Mutating a minibinder against aminoglycoside 6-adenylyltransferase

The starting design was a 68-residue minibinder set against a helical face of aminoglycoside 6-adenylyltransferase from Butyrivibrio fibrisolvens.

Target sequence: MNCLEETQTIFADTPTKEIFDNTCNEFWWVMKTFAEYTLRKELPSAMFYLNVAIRDLLNKMLRWHIYLESGKPVDMGVLDSKFEELLEDELFALYKKTYPSADYDQIWSAFNAVATLWNKAGNMVADSCGFPYPEKTEIEMMEFIARLKEN

Starting design: MKRRFSFLDREMQLEILDLLLSDDDDDDPFIEEVLPEYFDDSDVEILKIFEKNGTVKNPVVKEFLAEH

The predicted pose of the binder on its target:
């Protein structure tokens, strides 16, 4: 065994329960922040949260799903470029809807697509790992965000 | 109060969220400082949603939420 083999072992291709729960909480936190920036019409900030913070979490959940479906490490390509080939058609169709133009109506449509895709992929990951999906947290956060929109 | 969690840079926000949600007590003194300084009522409401649903493990965070 040499040092190169140790430094090449880079994965947590599946989550522990703690990592899964924390990732879900982080997702809803950044979704709330994204919603706030969108409501305030702070476009660059909103798009940063969607394209960077939310995208990172969404892609991580999808990579977990892909790994769990295959049962082994999967080459994701550069910056997850293989998602279209590796994801089920239904999931990739939703994934495409998560990329809006800089139009606030389309940004809200993307918010809903992200939430829908998260729910689907998150349930699949939770089921495969034997974890409960945090459905109540999801519902309460969506209600919290809905209350923000009414103000 | 002019200090807000949302005004911290993105990397620091993510690190703080990881610490708050972990079950590691090594960072308890830092958490005790950050919660009252940077978390407003809206932020606390979100943490309460997480705690109510069983995903807040850190006793310092739980104690803070019980007081607010």
């Amino acid at each position: 065994m040499n040092c190169l083999e140790e430094t090449q072992t880079i994965f947590a291709d599946t989550p522990t329960k703690e990592i899964f729960d924390n990732t879900c909480n982080e997702f809803w936190w950044v979704m709330k922040t994204f919603a706030e920036y969108t409501l305030r019409k702070e476009l660059p900030s909103a798009m940063f949260y969607l394209n960077v913070a939310i995208r990172d979490l969404l892609n991580k959940m999808l990579r977990w799903h892909i790994y769990l479906e295959s049962g082994k490490p999967v080459d994701m390509g550069v910056l997850d470029s293989k998602f279209e080939e590796l994801l089920e058609d239904e999931l990739f169709a939703l994934y495409k809807k998560t990329y809006p133009s800089a139009d606030y109506d389309q940004i809200w449509s993307a918010f809903n697509a992200v939430a829908t895709l998260w729910n689907k992929a998150g349930n699949m990951v939770a089921d495969s790992c034997g974890f409960p999906y945090p459905e109540k947290t999801e519902i309460e956060m969506m209600e919290f965000i809905a209350r923000l929109k009414e103000n | 109060m002019k200090r807000r969690f949302s005004f911290l840079d993105r990397e620091m926000q993510l690190e703080i969220l990881d610490l708050l949600l972990s079950d590691d007590d090594d960072d308890d003194p830092f958490i005790e400082e950050v919660l009252p300084e940077y978390f407003d009522d809206s932020d606390v409401e979100i943490l309460k949603i997480f705690e109510k649903n069983g995903t807040v493990k850190n006793p310092v965070v739980k104690e803070f939420l019980a007081e607010h």

The binder's F5, L17, F39, D43, I46, L47 and F50 gathered around target W29. Its helix 1 ran from target N22 across to F48 and V52, while helix 3 lay against target T137, E140, M141 and F144. All structures and binding changes here were computed, with nothing measured in the lab. Each design was compared with the baseline, the best design up to that point.

Design 1. D43F was predicted to bind much more weakly than the baseline. D43 had rested against target W29 and formed a salt bridge with target K32. Phenylalanine cannot pair with that charge, a likely reason the variant could not be placed reliably.

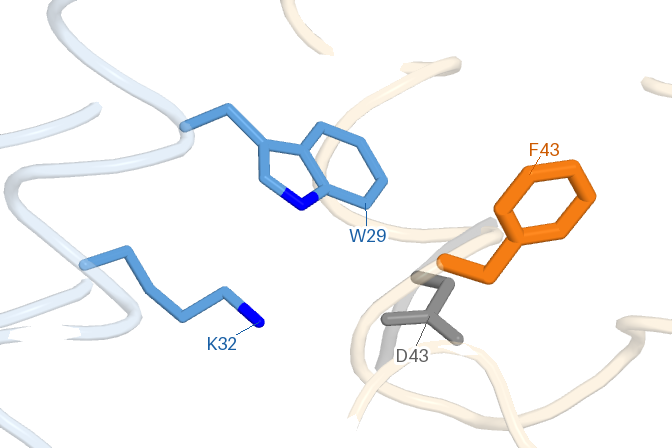
D43F overlaid on the earlier pose near W29 and K32, with the old side chain gray, the new one orange and target residues blue. These views use one predicted model apiece and draw its polar contacts as dashes; the text goes by what most predictions agree on, which may be fewer bonds.

Design 2. D25S destabilized the modelled complex. The binder's D25 sat in a loop without lasting target contact, yet the serine variant had no dependable pose. The contacts do not explain this.

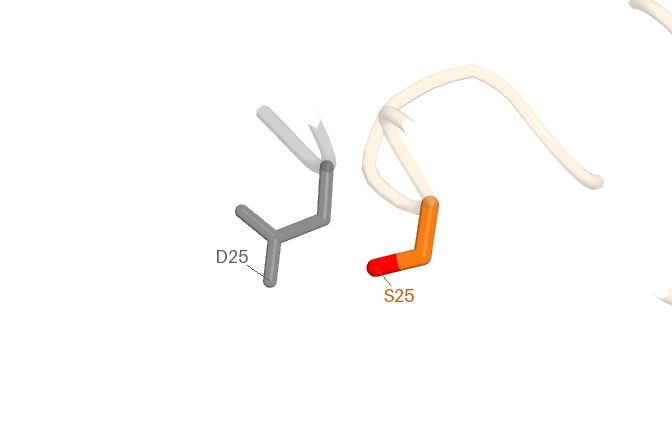
D25S, with no target residue near enough to draw.

Design 3. The E45L+F50I form was expected to grip the target less tightly. E45 had touched target F144 and paired with R147, while F50 lay against target N25, W29 and T137. The new pose was uncertain, and this design alone could not separate the loss of a charge from the loss of a ring.

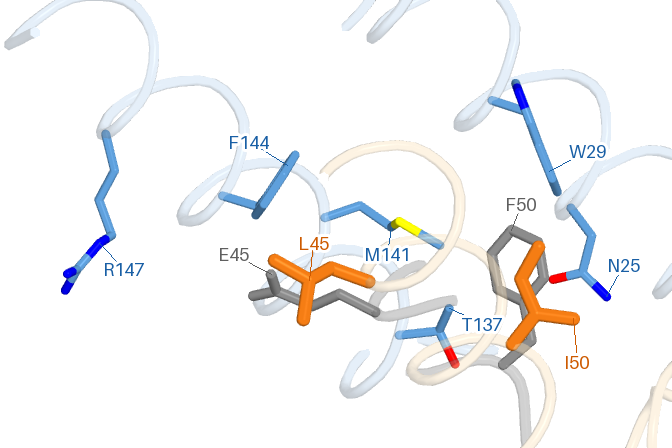
E45L+F50I among target N25, W29, T137, M141, F144 and R147.

Design 4. With L47V+I49P, predicted binding fell sharply. L47 had leaned on target W29, and I49 on target T137, E140 and M141. Valine has less reach and proline tends to break helices, so either could have left the pose unresolved.

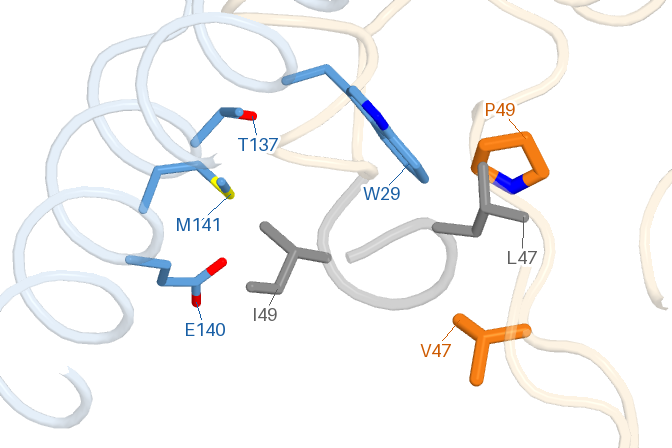
L47V+I49P overlaid on the earlier pose beside target W29, T137, E140 and M141.

Design 5. F5R+N53D was a far worse binder in the prediction, with no trustworthy placement. F5 had covered part of target W29, and N53 had hydrogen-bonded to target T137 and E140. Arginine may suit the tryptophan less well, and aspartate may repel the glutamate.

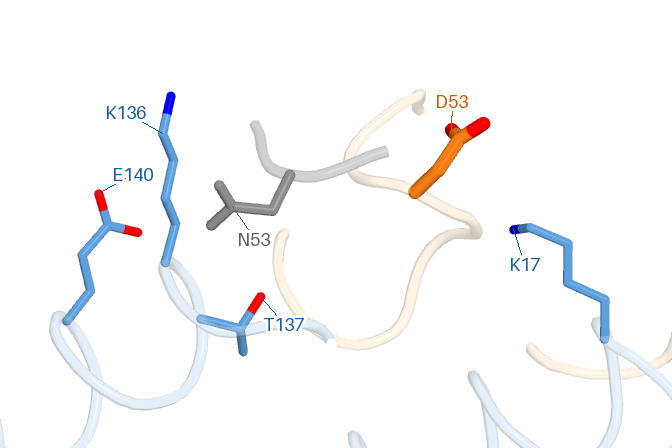
N53D overlaid on the earlier pose near target K17, K136, T137 and E140.

Design 6. E45L alone roughly conserved the computed affinity and was not kept. Leucine still met target F144 but gave up the salt bridge to R147, which therefore seemed dispensable. This pointed to F50I as the likely problem in design 3.

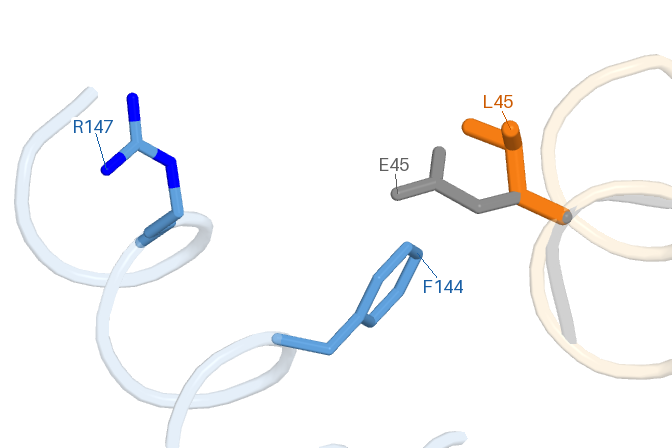
E45L beside target F144 and R147.

Design 7. S6M+E45W was predicted to be far weaker than the baseline. S6 had only grazed target Y37, and E45 had sat against target F144. Both replacements added bulk, but without a credible pose neither could be singled out.

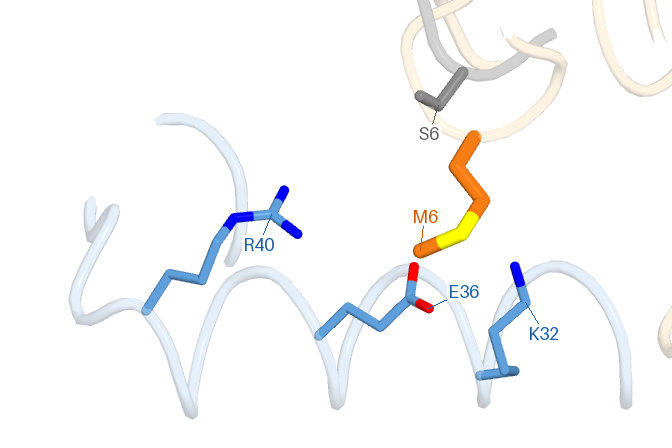
S6M overlaid on the earlier pose near target K32, E36 and R40.

Design 8. D18E left the modelled complex about as stable, and the baseline stayed. Both acids sat close to target E26, so lengthening the side chain did not remove the like-charge pairing.

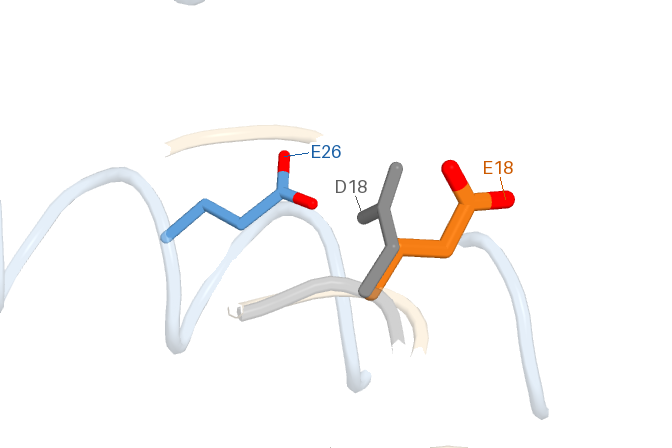
D18E next to target E26.

Design 9. The D23T+I49V form was expected to hold the target much less tightly, and its pose was unclear. D23 had scarcely reached target E18, whereas I49 lay on target T137, E140 and M141. Trimming that packing may have hurt, though D23T could also have contributed.

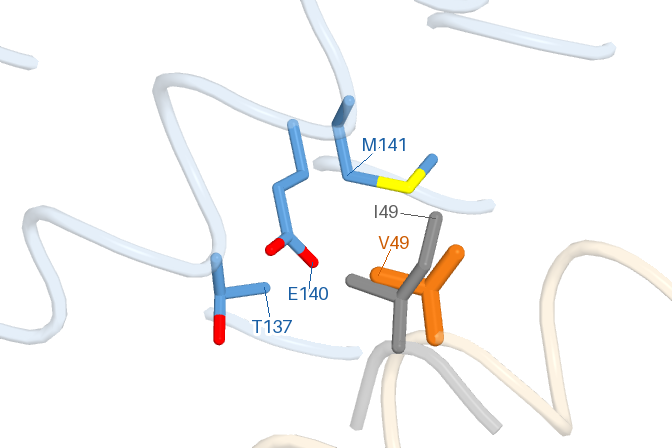
I49V facing target T137, E140 and M141.

Design 10. With L14Y+I46M, predicted binding rose, and this became the baseline. L14 had made no persistent contact, but tyrosine reached target E26 and V30. M46 kept isoleucine's contacts with target W29, K32, M141 and F144 and added W28, perhaps because its longer, flexible chain reached further. Binder S42 also gained hydrogen bonds to target K32 and E36, while E45 lost its salt bridge. The gain belonged to the pair.

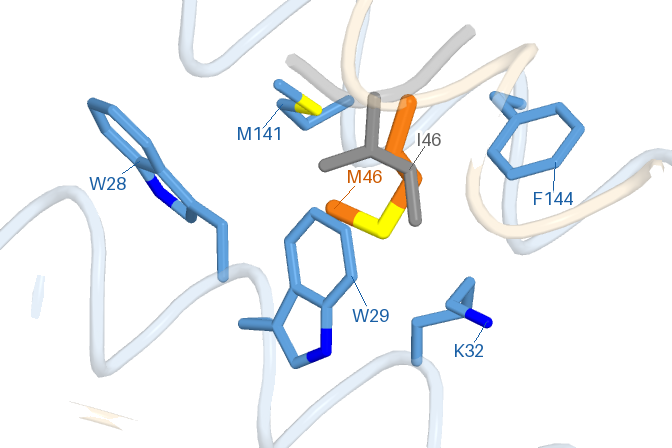
I46M among target W28, W29, K32, M141 and F144.

Design 11. L21R was a worse binder than the baseline in the prediction. Leucine had rested on target N25, whereas arginine moved to target N22 and formed a salt bridge with E26. The new charge pair apparently did not repay the lost leucine packing and binder S42's lost hydrogen bond to target E36.

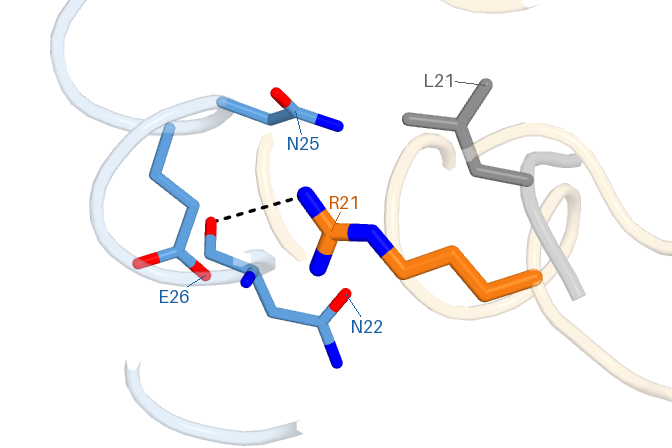
L21R beside target N22, N25 and E26.

Design 12. M46D+L47Y severely compromised the computed affinity, leaving no convincing pose. M46 had nestled among target W28, W29, M141 and F144, with L47 also on W29. Burying an acid there would be costly, and the larger tyrosine may have added crowding.

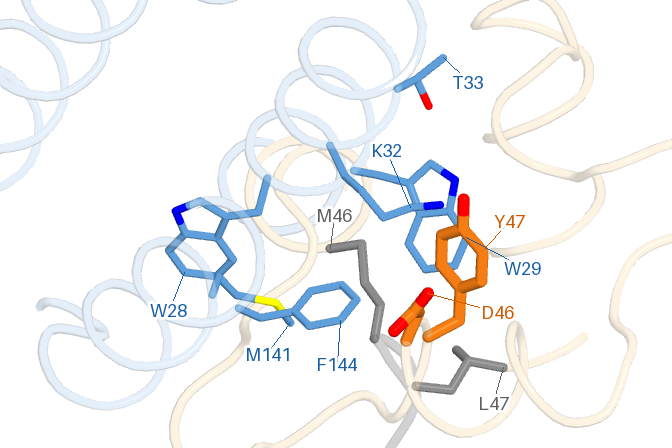
M46D+L47Y overlaid on the earlier pose near target W28, W29, K32, T33, M141 and F144.

Design 13. R10Y was predicted to be much stronger and joined L14Y+I46M in the baseline. In the previous baseline, R10 had touched target A53 and paired with D56. Tyrosine gave up that salt bridge and lay across target F48, V52 and A53, a nonpolar patch that probably suits a ring better. Binder Y14 also gained packing on target L57 and a hydrogen bond to the A53 backbone.

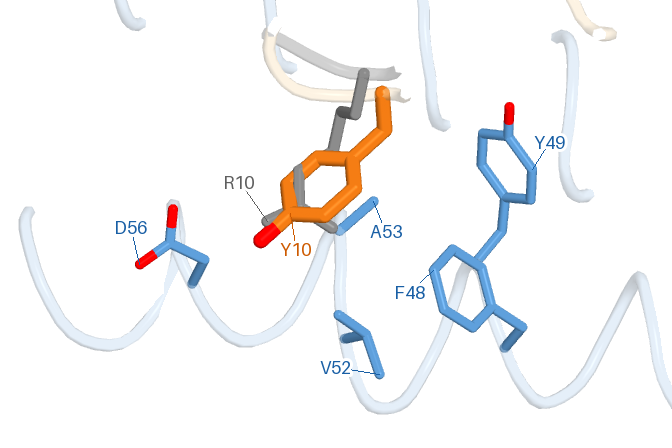
R10Y near target F48, Y49, V52, A53 and D56.

Design 14. L21Q greatly destabilized the modelled complex. Glutamine kept leucine's contact with target N25, hydrogen-bonded to it and reached N22. However, binder L17 lost target N25, S42 lost target E36 and I49 lost target F144. As with arginine, a polar side chain here seemed to unsettle the wider fit.

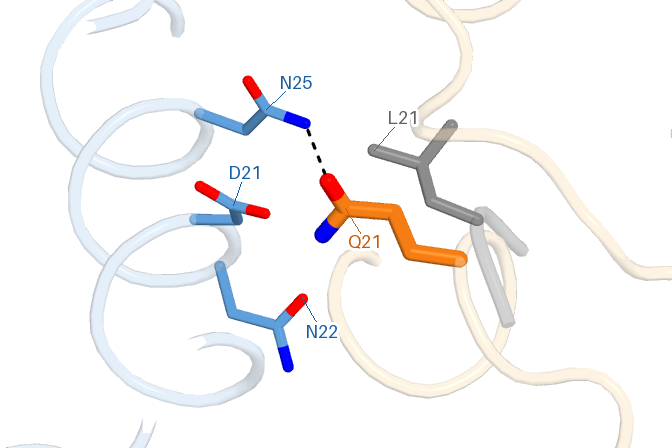
L21Q beside target D21, N22 and N25.

Design 15. The L47N form was expected to grip far less tightly and could not be positioned with confidence. L47 had lain against target W29, and a polar amide is probably a poor substitute on that aromatic surface.

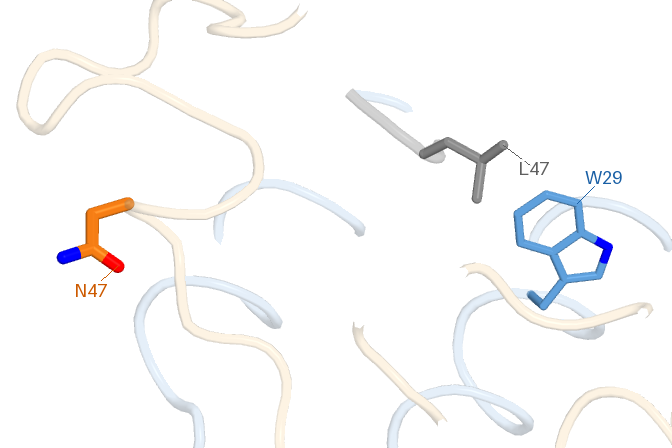
L47N overlaid on the earlier pose at target W29.

Design 16. With Y14R, predicted binding dropped steeply. Arginine formed a salt bridge with target E26 but lost tyrosine's contacts with target V30, L57 and the A53 backbone. It also approached the like charge of target K60. Tyrosine's packing and hydrogen bond appeared to be worth more than the ion pair.

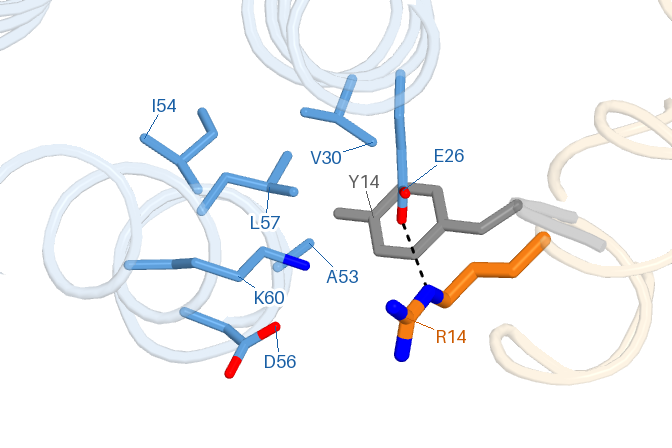
Y14R among target E26, V30, A53, L57 and K60.

Design 17. Y14R+M46F was a much poorer binder in the prediction. R14 again traded tyrosine's contacts for a salt bridge with target E26, while F46 retained methionine's partners and added target I145. Since Y14R alone had already done badly, the effect of M46F remained unknown.

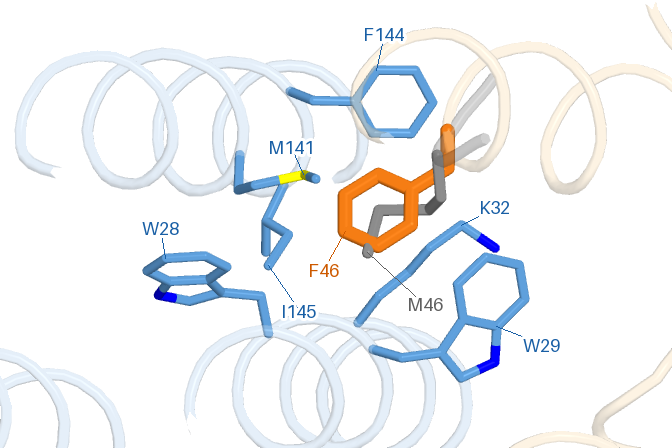
M46F among target W28, W29, K32, M141, F144 and I145.

Design 18. Y10K+F39L heavily compromised the computed affinity. Lysine still touched target F48 and A53 but lost V52, and binder Y14 lost target L57. L39 stayed on target W29 as phenylalanine had. The result fitted a preference for tyrosine at position 10, though F39L may have shared the cost.

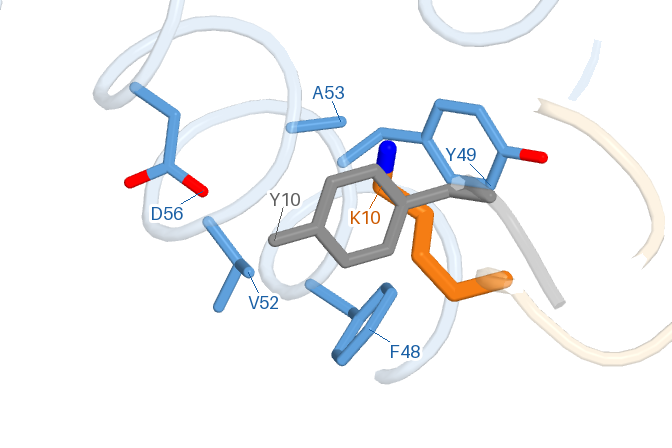
Y10K near target F48, Y49, V52, A53 and D56.

The best design overall was design 13, carrying R10Y+L14Y+I46M. It had a confidently modelled interface and was predicted to bind far better than the start.

Final design: MKRRFSFLDYEMQYEILDLLLSDDDDDDPFIEEVLPEYFDDSDVEMLKIFEKNGTVKNPVVKEFLAEH

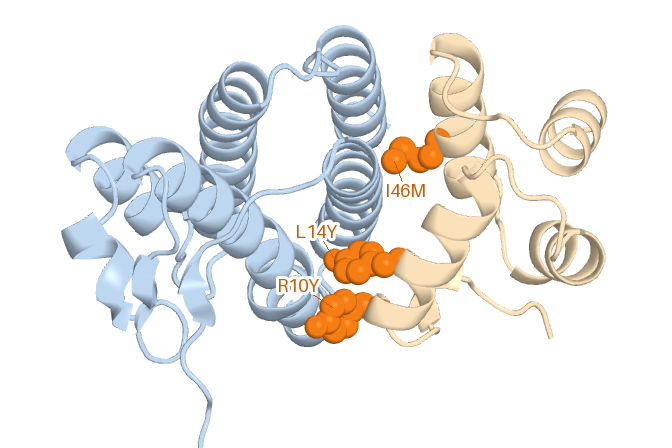
The final complex, with the target pale blue, the binder pale orange and the mutated side chains as orange spheres.

Against this target, the predictions favored nonpolar cover around target W29, supplied by binder F5, L17, F39, M46, L47 and F50. Position 46 did well with methionine, in combination with L14Y, and reached into the target's W28, M141 and F144 cluster. On helix 1, they favored tyrosine at position 10 for target F48, V52 and A53, tyrosine at 14 for target V30, L57 and the A53 backbone, and leucine at 21 for target N25. The best design also kept binder D43 paired with target K32, I49 against target M141 and F144, and N53 hydrogen-bonded to target E140. Binder positions 45 and 18 tolerated leucine and glutamate, respectively, without gain.

The predictions argued against polar replacements at binder positions 21 and 47, phenylalanine at 43 and, less directly, a smaller side chain at 50. They also disfavored trading packing for salt bridges with target E26, as both L21R and Y14R did. Even the binder's loop residue D25, which made no lasting contact, could not be assumed free to change.